# Refining a minibinder against the CS1 type fimbrial major subunit

The target is the CS1 type fimbrial major subunit, the repeating unit of a hair-like bacterial surface fiber.

Target sequence: MFNKKVAAMALGAVALSASPAQAADDARSSIHITANIPTQQFHVQPRDPEFGKDEVMYWDPVKSQLTPVRQTFDVKNTDGSVHAYLPAGQPALTNGSSAIPLLVRFNNVTLTSTPQEVVDDPTSTPGTQAEMVIYASTIPLPDQTGLFNADFTVIFDAVPRVIR

Starting binder, a 92-residue miniprotein: MIISNGNRVILTIQGYLPKFLYALAQPDGASPEELRRAKEEVMKMSPEYFRLISKTFNYIEELMEEYDYSEENIREYEEIKEEYEEKKRRHQ

Modelled complex:
């Protein structure tokens, strides 16, 4: 009964490679946990199923910039386009007393709190690959010290094709 | 974490910048005070951050392979890493 949200190791979208401890043991007695299974009609799925857990930015002292976080996604909507947005607006790394703003780009579209088309209908219909890039728009100041963290949400919507 | 309901995907992202370790990443070296603070911050990190710290040490070592770090900076890094690894072993 524990960990049903993890799908009995089963397994959300995150690490559902063909091998999980899942198929035989528990699990076969019946896993009814399906929370994050992509469909043939619509999906937005990172290539690394662990993406979004403990992503780390570093300081590159030679380039004097923070390293970006990048991830390639498989994206498909057979019935239209794909839109995306940041429901809480622009995210930031914070240490509790200061903040370093982040920008989130998906398929070269900078995301905001307003939904935008990130993959058009012709491209999303057969499926495509699109990159997310998360990066800092500013250089950290010397007095911004300690451990910074950011927690935020990105929403992708299947937007139906407009019939004329 | 990814949650889907057929028409929507919700992706939650948790990210970190371990800026307290910048002193260890400085090719020109850091002051003794900066190194002391970096050590203090690392040693007080709770077990939930062990993976983050290990990733950060790997990054620092890649920098040390790519750029010219002084022998003193390398030694000071190695002392901090060893003390951290001992702490990590005691939590296993």

The site is a long, largely hydrophobic groove beside the target strand running from F148 to A158. The binder's second strand pairs with that strand and sets V9, L11, I13 and L17 into the groove, while its helices cover the target stretch from D54 to V62.

All structures and binding effects here are inferred by computation, not observed in experiments. Substitutions always refer to the binder, and each candidate is built from and compared with the current lead, initially the starting design.

## 1. G6M + R8D + K55L

Binder G6 grazes target F42, R8 lies against target I155 and forms a salt bridge with D157, and K55 hydrogen-bonds to the backbone of target D54. For this variant, the predicted strength of binding shrinks sharply.

The strand slips, so binder V9 pairs with target V154 instead of F156. D8 now meets target T153, L55 meets Y58, and M6 still only grazes F42. Putting an acid opposite the acidic D157 may encourage the slip, although no substitution is tested alone.

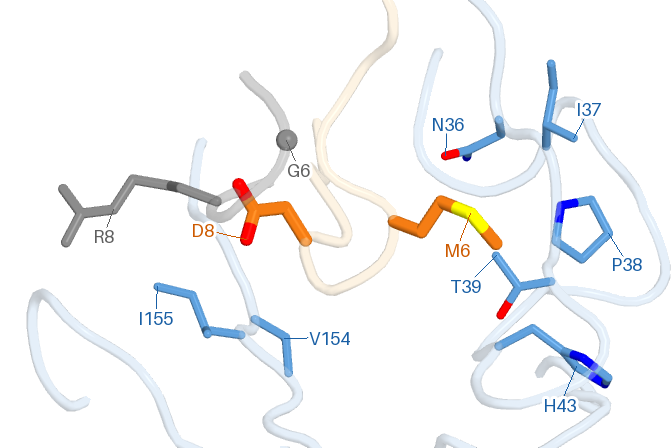
R8D and G6M near target H43, V154 and I155, with the old binder overlaid on the new pose; old side chains are gray, new ones orange and target residues blue. Each close-up shows one of several predicted models, with close polar atoms joined by dashes; the text counts only contacts that most of the models share.

## 2. K55G

Binder K55, in the third helix, donates a hydrogen bond to the backbone of target D54. If we introduce K55G, what we expect to see is roughly steady binding.

Glycine gives up that bond and only brushes target Y58, while nearby contacts rearrange. The lysine's bond therefore seems dispensable. The starting design remains the lead.

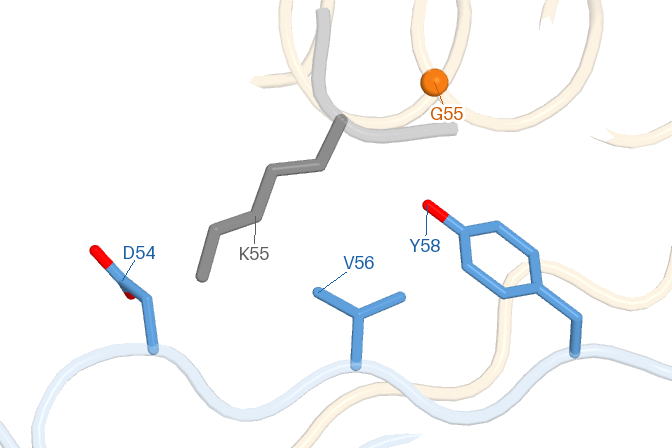
K55G beside target D54, V56 and Y58.

## 3. K19R

Binder K19 opens the first helix. It rests against target P140 and F148 and hydrogen-bonds to the backbone of L141, Q144 and G146. In simulations of the complex, the K19R variant is predicted to bind more favorably than the current lead.

Arginine keeps these interactions and adds contact with target T145. Its longer reach and broad guanidinium group probably suit a loop that offers backbone oxygens as partners. K19R is carried forward.

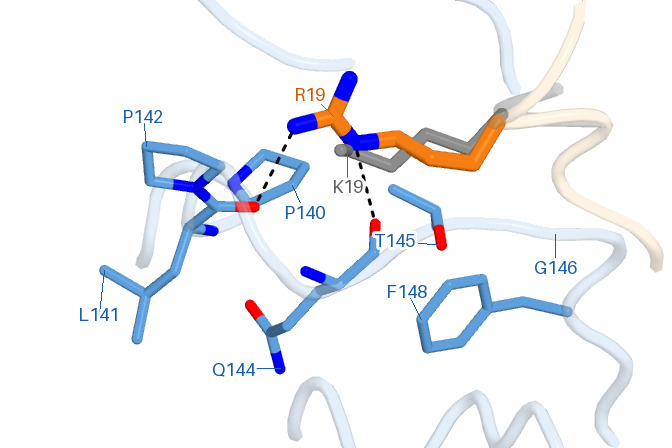
K19R with target P140, L141, Q144, T145, G146 and F148.

## 4. G6Y + G15W + L17S

Binder G6 lies near target F42, and G15 pairs with the backbone of target A150. L17 pairs with target F148 and sits among L66, L93 and F148. For this variant, the computed strength of binding falls steeply.

The binder adopts another pose, with W15 against target P140 and F148 and neither Y6 nor S17 holding a contact. Removing a hydrophobic anchor while adding a very large ring nearby may disfavor the original fit.

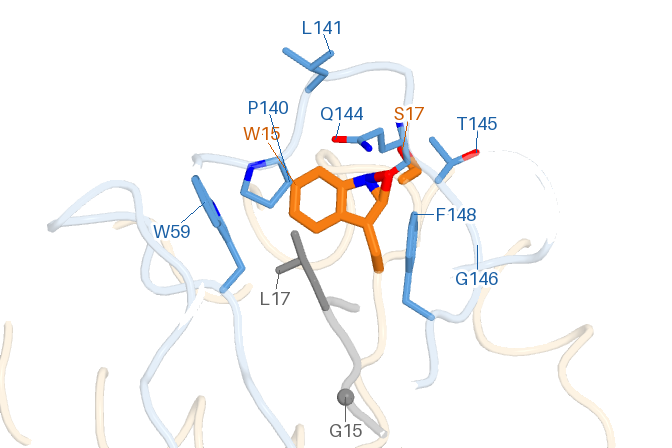
G15W and L17S with target W59, P140 and F148, the old binder overlaid on the new pose.

## 5. E62R

Binder E62 sits in the third helix and has no lasting contact with the target. If we introduce E62R, the prediction is essentially unchanged binding.

Arginine finds no partner either, which probably explains why reversing the charge matters so little. The lead stays as it is.

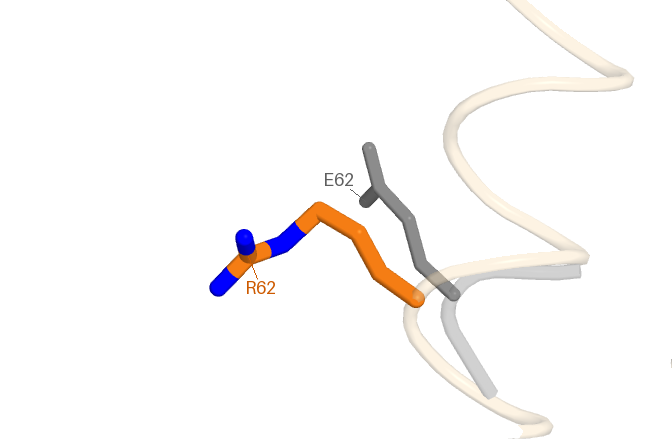
E62R, with no target residue close enough to show.

## 6. Y16D + R19K + Y69E

Binder Y16 touches target D54, L147 and N149, and its backbone pairs with E55 and M57. R19 holds the target loop from P140 to G146, and Y69 skims target P61. In simulations, this variant is predicted to bind far less favorably than the current lead.

No reliable bound arrangement emerges. Lysine at 19 supported the starting pose, so suspicion falls more on the new acids, especially D16, which would replace an aromatic ring beside the negative target D54.

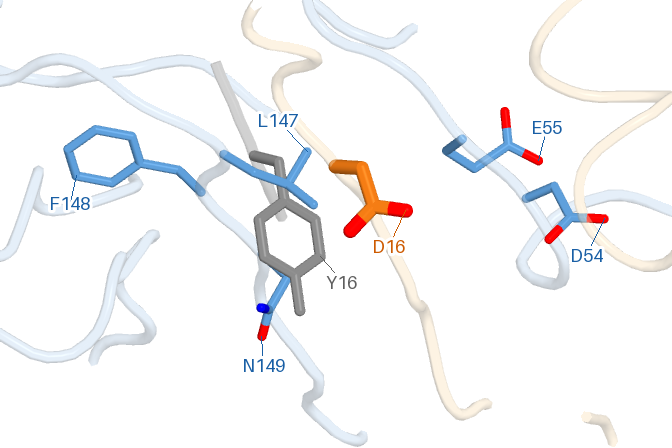
Y16D with target D54, E55, L147 and N149.

## 7. Q14G + Y16F

The backbone of binder Q14 hydrogen-bonds to target G52, D54 and E55, and Y16 continues that pairing with its ring against D54, L147 and N149. For this variant, the predicted strength of binding shrinks greatly.

The modelled placement is too uncertain to interpret. Glycine may make the strand too flexible, or the tyrosine hydroxyl may matter near polar target residues. The candidate cannot separate these possibilities.

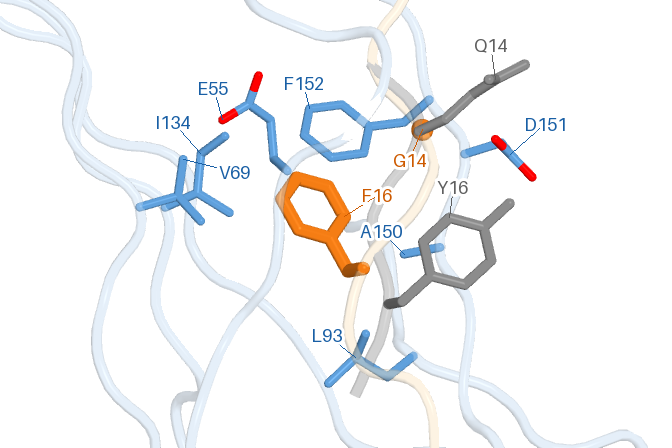
Y16F and Q14G with target E55, V69, L93, I134 and F152.

## 8. N7F + Y59Q

Binder N7 pairs with the backbone of target A158 at the end of the groove. Y59 lies against target Y58, W59 and T67 and hydrogen-bonds to the W59 backbone. If we introduce both substitutions, we expect much looser binding.

The complex has no dependable predicted geometry. Phenylalanine might disturb the turn leading into the binder's second strand, and glutamine offers less surface to the target's aromatic rings.

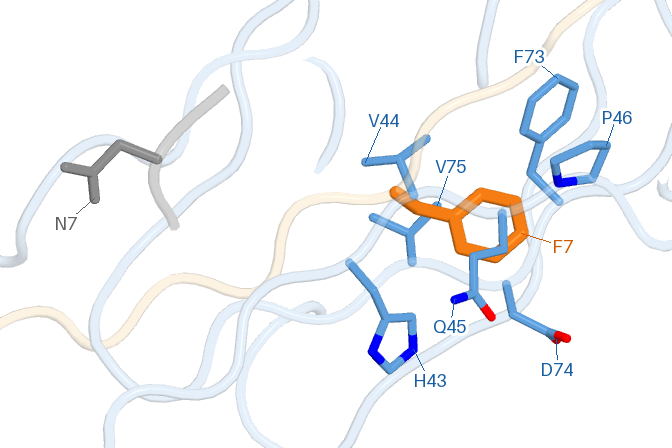
N7F, with the variant overlaid on the earlier pose, near target H43, V44, P46 and F73.

## 9. G6Y + R8I + Q14Y

Binder G6 is at the fringe of target F42, R8 meets target I155 and D157, and Q14 bonds to the target backbone at G52, D54 and E55. In simulations, this variant is computed to bind much less favorably than the current lead.

The strand settles in a different register. Y6 pairs with target V154, I8 takes the pocket at target F51 and F152 that held binder I13, and Y14 reaches target P140 and F148. The added hydrophobic side chains probably offer the groove a competing pattern, so plentiful new contacts need not mean a better complex.

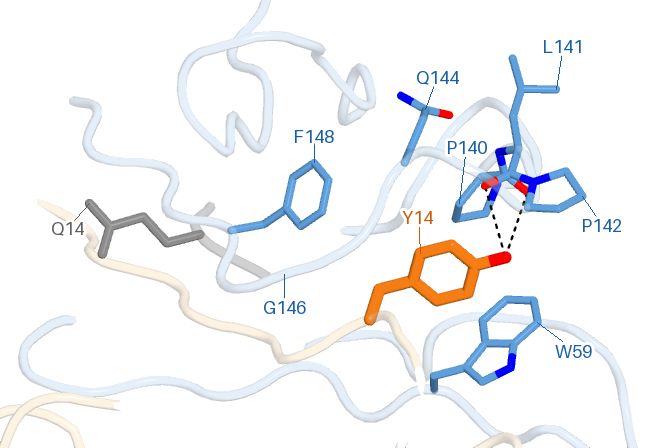
Q14Y with target W59, P140, Q144 and F148, the old binder overlaid on the new pose.

## 10. L17I

Binder L17 occupies the pocket formed by target L66, L93 and F148. For the L17I variant, the computed strength of binding shrinks.

Isoleucine touches the same residues and keeps the backbone pairing. Elsewhere, binder Q14 loses its bond to target D54 and Y59 leaves target T67, while other contacts form. The contacts do not clearly explain the decline, which may reflect a subtle difference in fit.

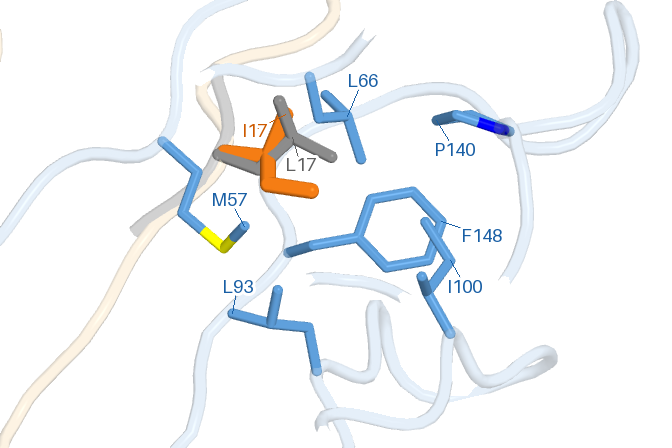
L17I among target M57, L66, L93 and F148.

## 11. L11I + T56I

Binder L11 reaches target F73, M132 and F156, while T56 rests against target Y58. If we introduce both isoleucines, the predicted result is looser binding.

I11 keeps the two phenylalanines but loses M132, and I56 only brushes Y58. Binder V9 also loses side-chain contact with target F156. Isoleucine branches closer to the backbone than leucine and may fill this pocket less deeply, though T56I could contribute too.

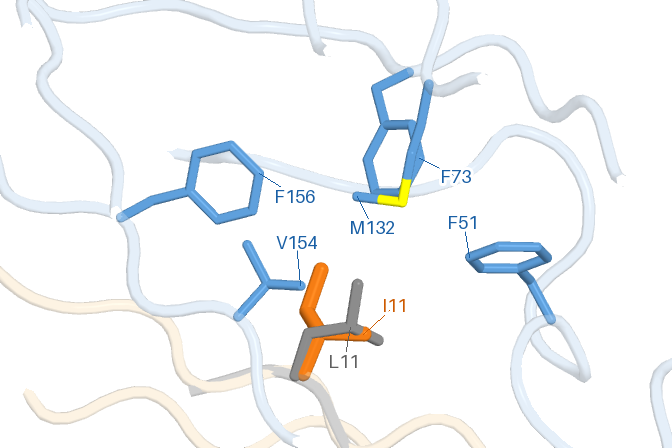
L11I with target F51, F73, M132, V154 and F156.

## 12. I3T + L52P + E62R

Binder I3 and E62 have no persistent target partners, while L52, in the third helix, touches target V56 and L147. In simulations, this variant is predicted to bind more favorably than the current lead.

T3 and R62 remain off the interface, and P52 meets target D54. Binder Y22 gains contact with target Y58 and a bond to the W59 backbone, and binder Y49 bonds to target N149, although some other contacts are lost. Proline may reshape the helix and reseat its neighbors. E62R was neutral alone, but the credit cannot be assigned. All three substitutions are carried forward.

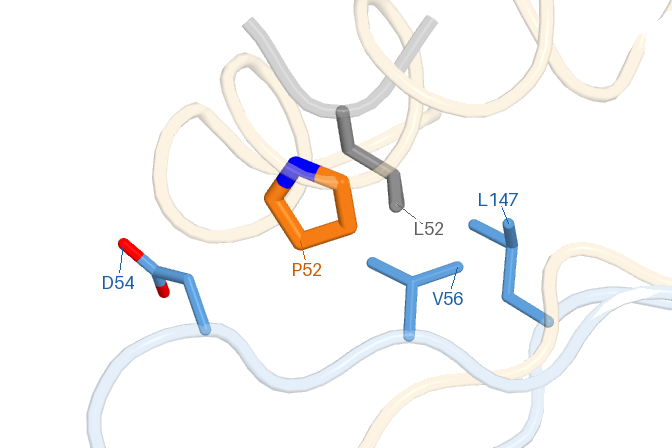
L52P beside target D54, V56 and L147.

## 13. Y16M + T56L

Binder Y16 now lies against target D54 and N149, and T56 lightly touches target V56 and Y58. For this variant, the predicted strength of binding drops sharply.

M16 keeps the backbone pairing but turns to target V56 and L147, and L56 contacts Y58. The interactions just gained by binder Y22 and Y49 disappear. Tyrosine at 16 may help organize this corner of the interface, though the effect of T56L is not separated.

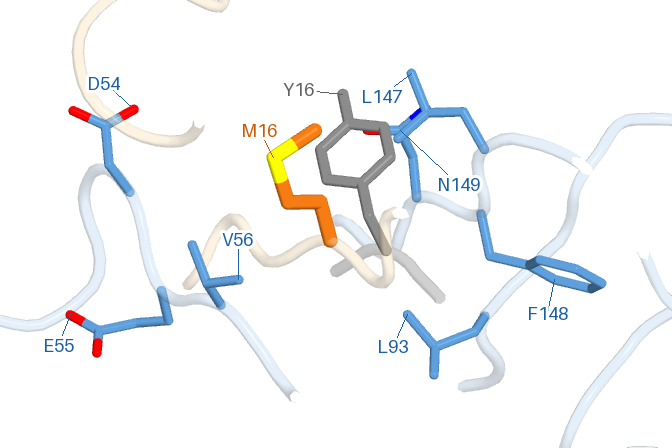
Y16M with target D54, V56, L147 and N149.

## 14. R8H + L17S + L63M

Binder R8 touches target I155 and forms the salt bridge with D157, L17 contacts target L66 and L93, and L63 meets target P61. If we introduce these substitutions, we expect looser binding.

H8 offers D157 a hydrogen bond in place of the salt bridge, and M63 still touches P61. S17 keeps its backbone pairing and bonds to the backbone of target M57, but no longer reaches L66 or L93. An underfilled pocket and the lost charge pair are both plausible costs.

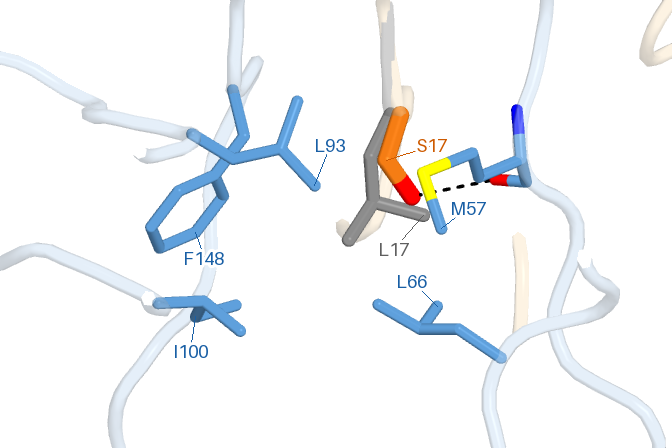
L17S among target M57, L66, L93 and F148.

## 15. N7V + Y16I

Binder N7 touches and pairs with target A158. Y16 contacts target D54 and N149 and pairs with E55 and M57. In simulations, this variant is expected to bind far less favorably than the current lead.

The prediction yields no trustworthy pose. Valine may fit the binder's turn poorly, and isoleucine lacks both the ring and the hydroxyl of tyrosine. Either could be responsible.

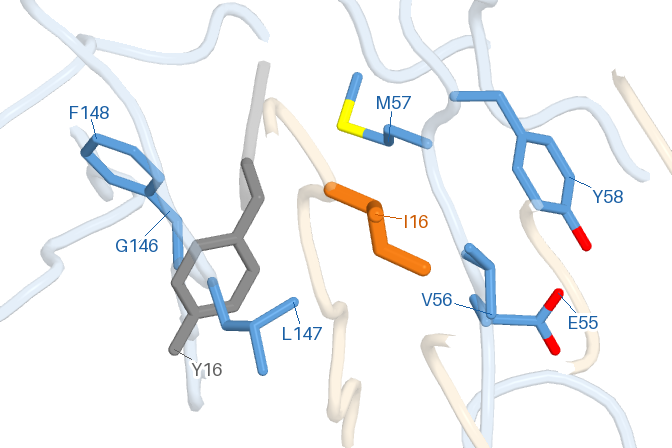
Y16I with target E55, V56, M57 and L147.

## 16. G15F + L17V

Binder G15 contributes a backbone bond to target A150, and L17 contacts target L66 and L93. For this variant, the computed strength of binding persists at about the same level.

F15 reaches target E55, M57, V69, I134 and F152. The smaller V17 keeps L93 and trades L66 for M57, while binder I13 loses target I134. There is evidently room in the model for a ring at 15, and its gains may offset losses on either side. The lead is unchanged.

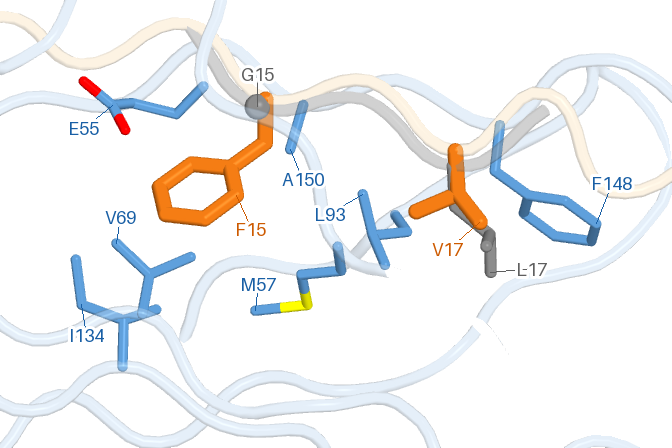
G15F and L17V with target M57, V69, L93, I134 and F148.

## 17. N73Q + Y77F

Binder N73 and Y77 lie in the fourth helix, and neither maintains contact with the target. If we introduce both substitutions, the predicted result is tighter binding.

The new side chains also stay off the interface. Binder P27 gains target P61 and V62, and binder M45 gains target L147, while the Y22 contact with target Y58 and the Y49 bond to target N149 are lost. No direct contact explains the improvement, which may come from adjusted packing among the binder's helices. Both substitutions are kept.

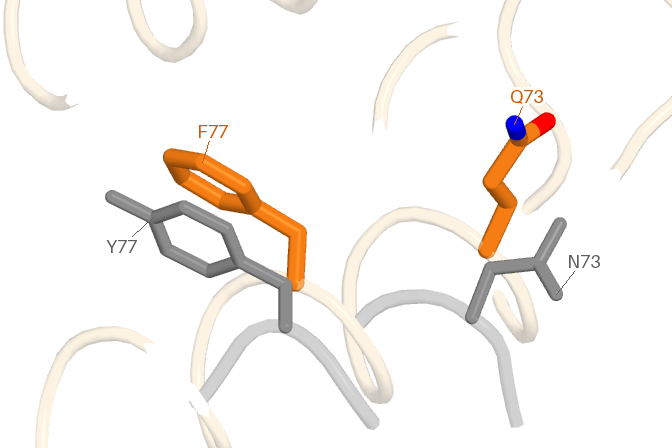
N73Q and Y77F, with no target residue close enough to show.

## The resulting design

The best design is candidate 17, carrying I3T + K19R + L52P + E62R + N73Q + Y77F. Its interface is modelled with confidence, and it is predicted to bind far more favorably than the starting design.

Final sequence: MITSNGNRVILTIQGYLPRFLYALAQPDGASPEELRRAKEEVMKMSPEYFRPISKTFNYIERLMEEYDYSEEQIREFEEIKEEYEEKKRRHQ

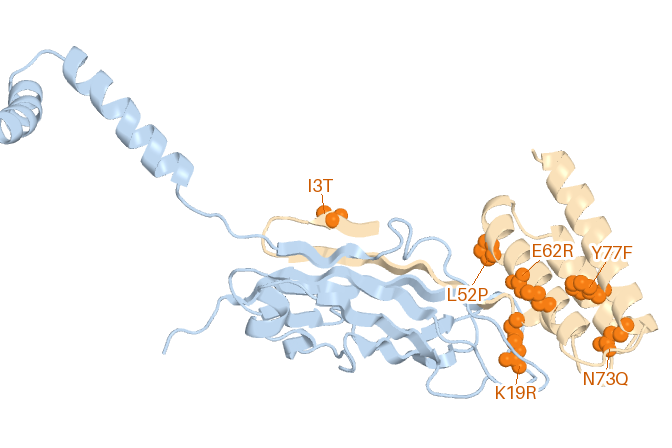
The whole final complex, with the target pale blue, the binder pale orange and side chains that differ from the start as orange spheres.

## What this target wants

The predictions favor a binder strand that pairs with the target from F148 to A158 in one clear register. Hydrophobic side chains carry it: binder V9 against target F42, V44 and F156, L11 against F73 and M132, I13 against F51, I134 and F152, and L17 against L66 and L93. Leucine is preferred to isoleucine at 17, and possibly at 11.

Around this core, the models favor arginine at binder position 19 for the target loop near T145, the clearest isolated gain. They also support keeping a positive charge at 8 opposite target D157, tyrosine at 16 beside target D54 and N149, and the aromatic Y22 and Y59 against target W59. Every candidate replacing N7 or Y16 fares much worse, though always with other substitutions present.

Binder positions 55 and 62 appear tolerant, and changes in the supporting helices can help indirectly. The predictions argue against acids facing target D54 or D157, serine in the pocket at binder position 17, and extra hydrophobic residues that could let the strand slide along the groove.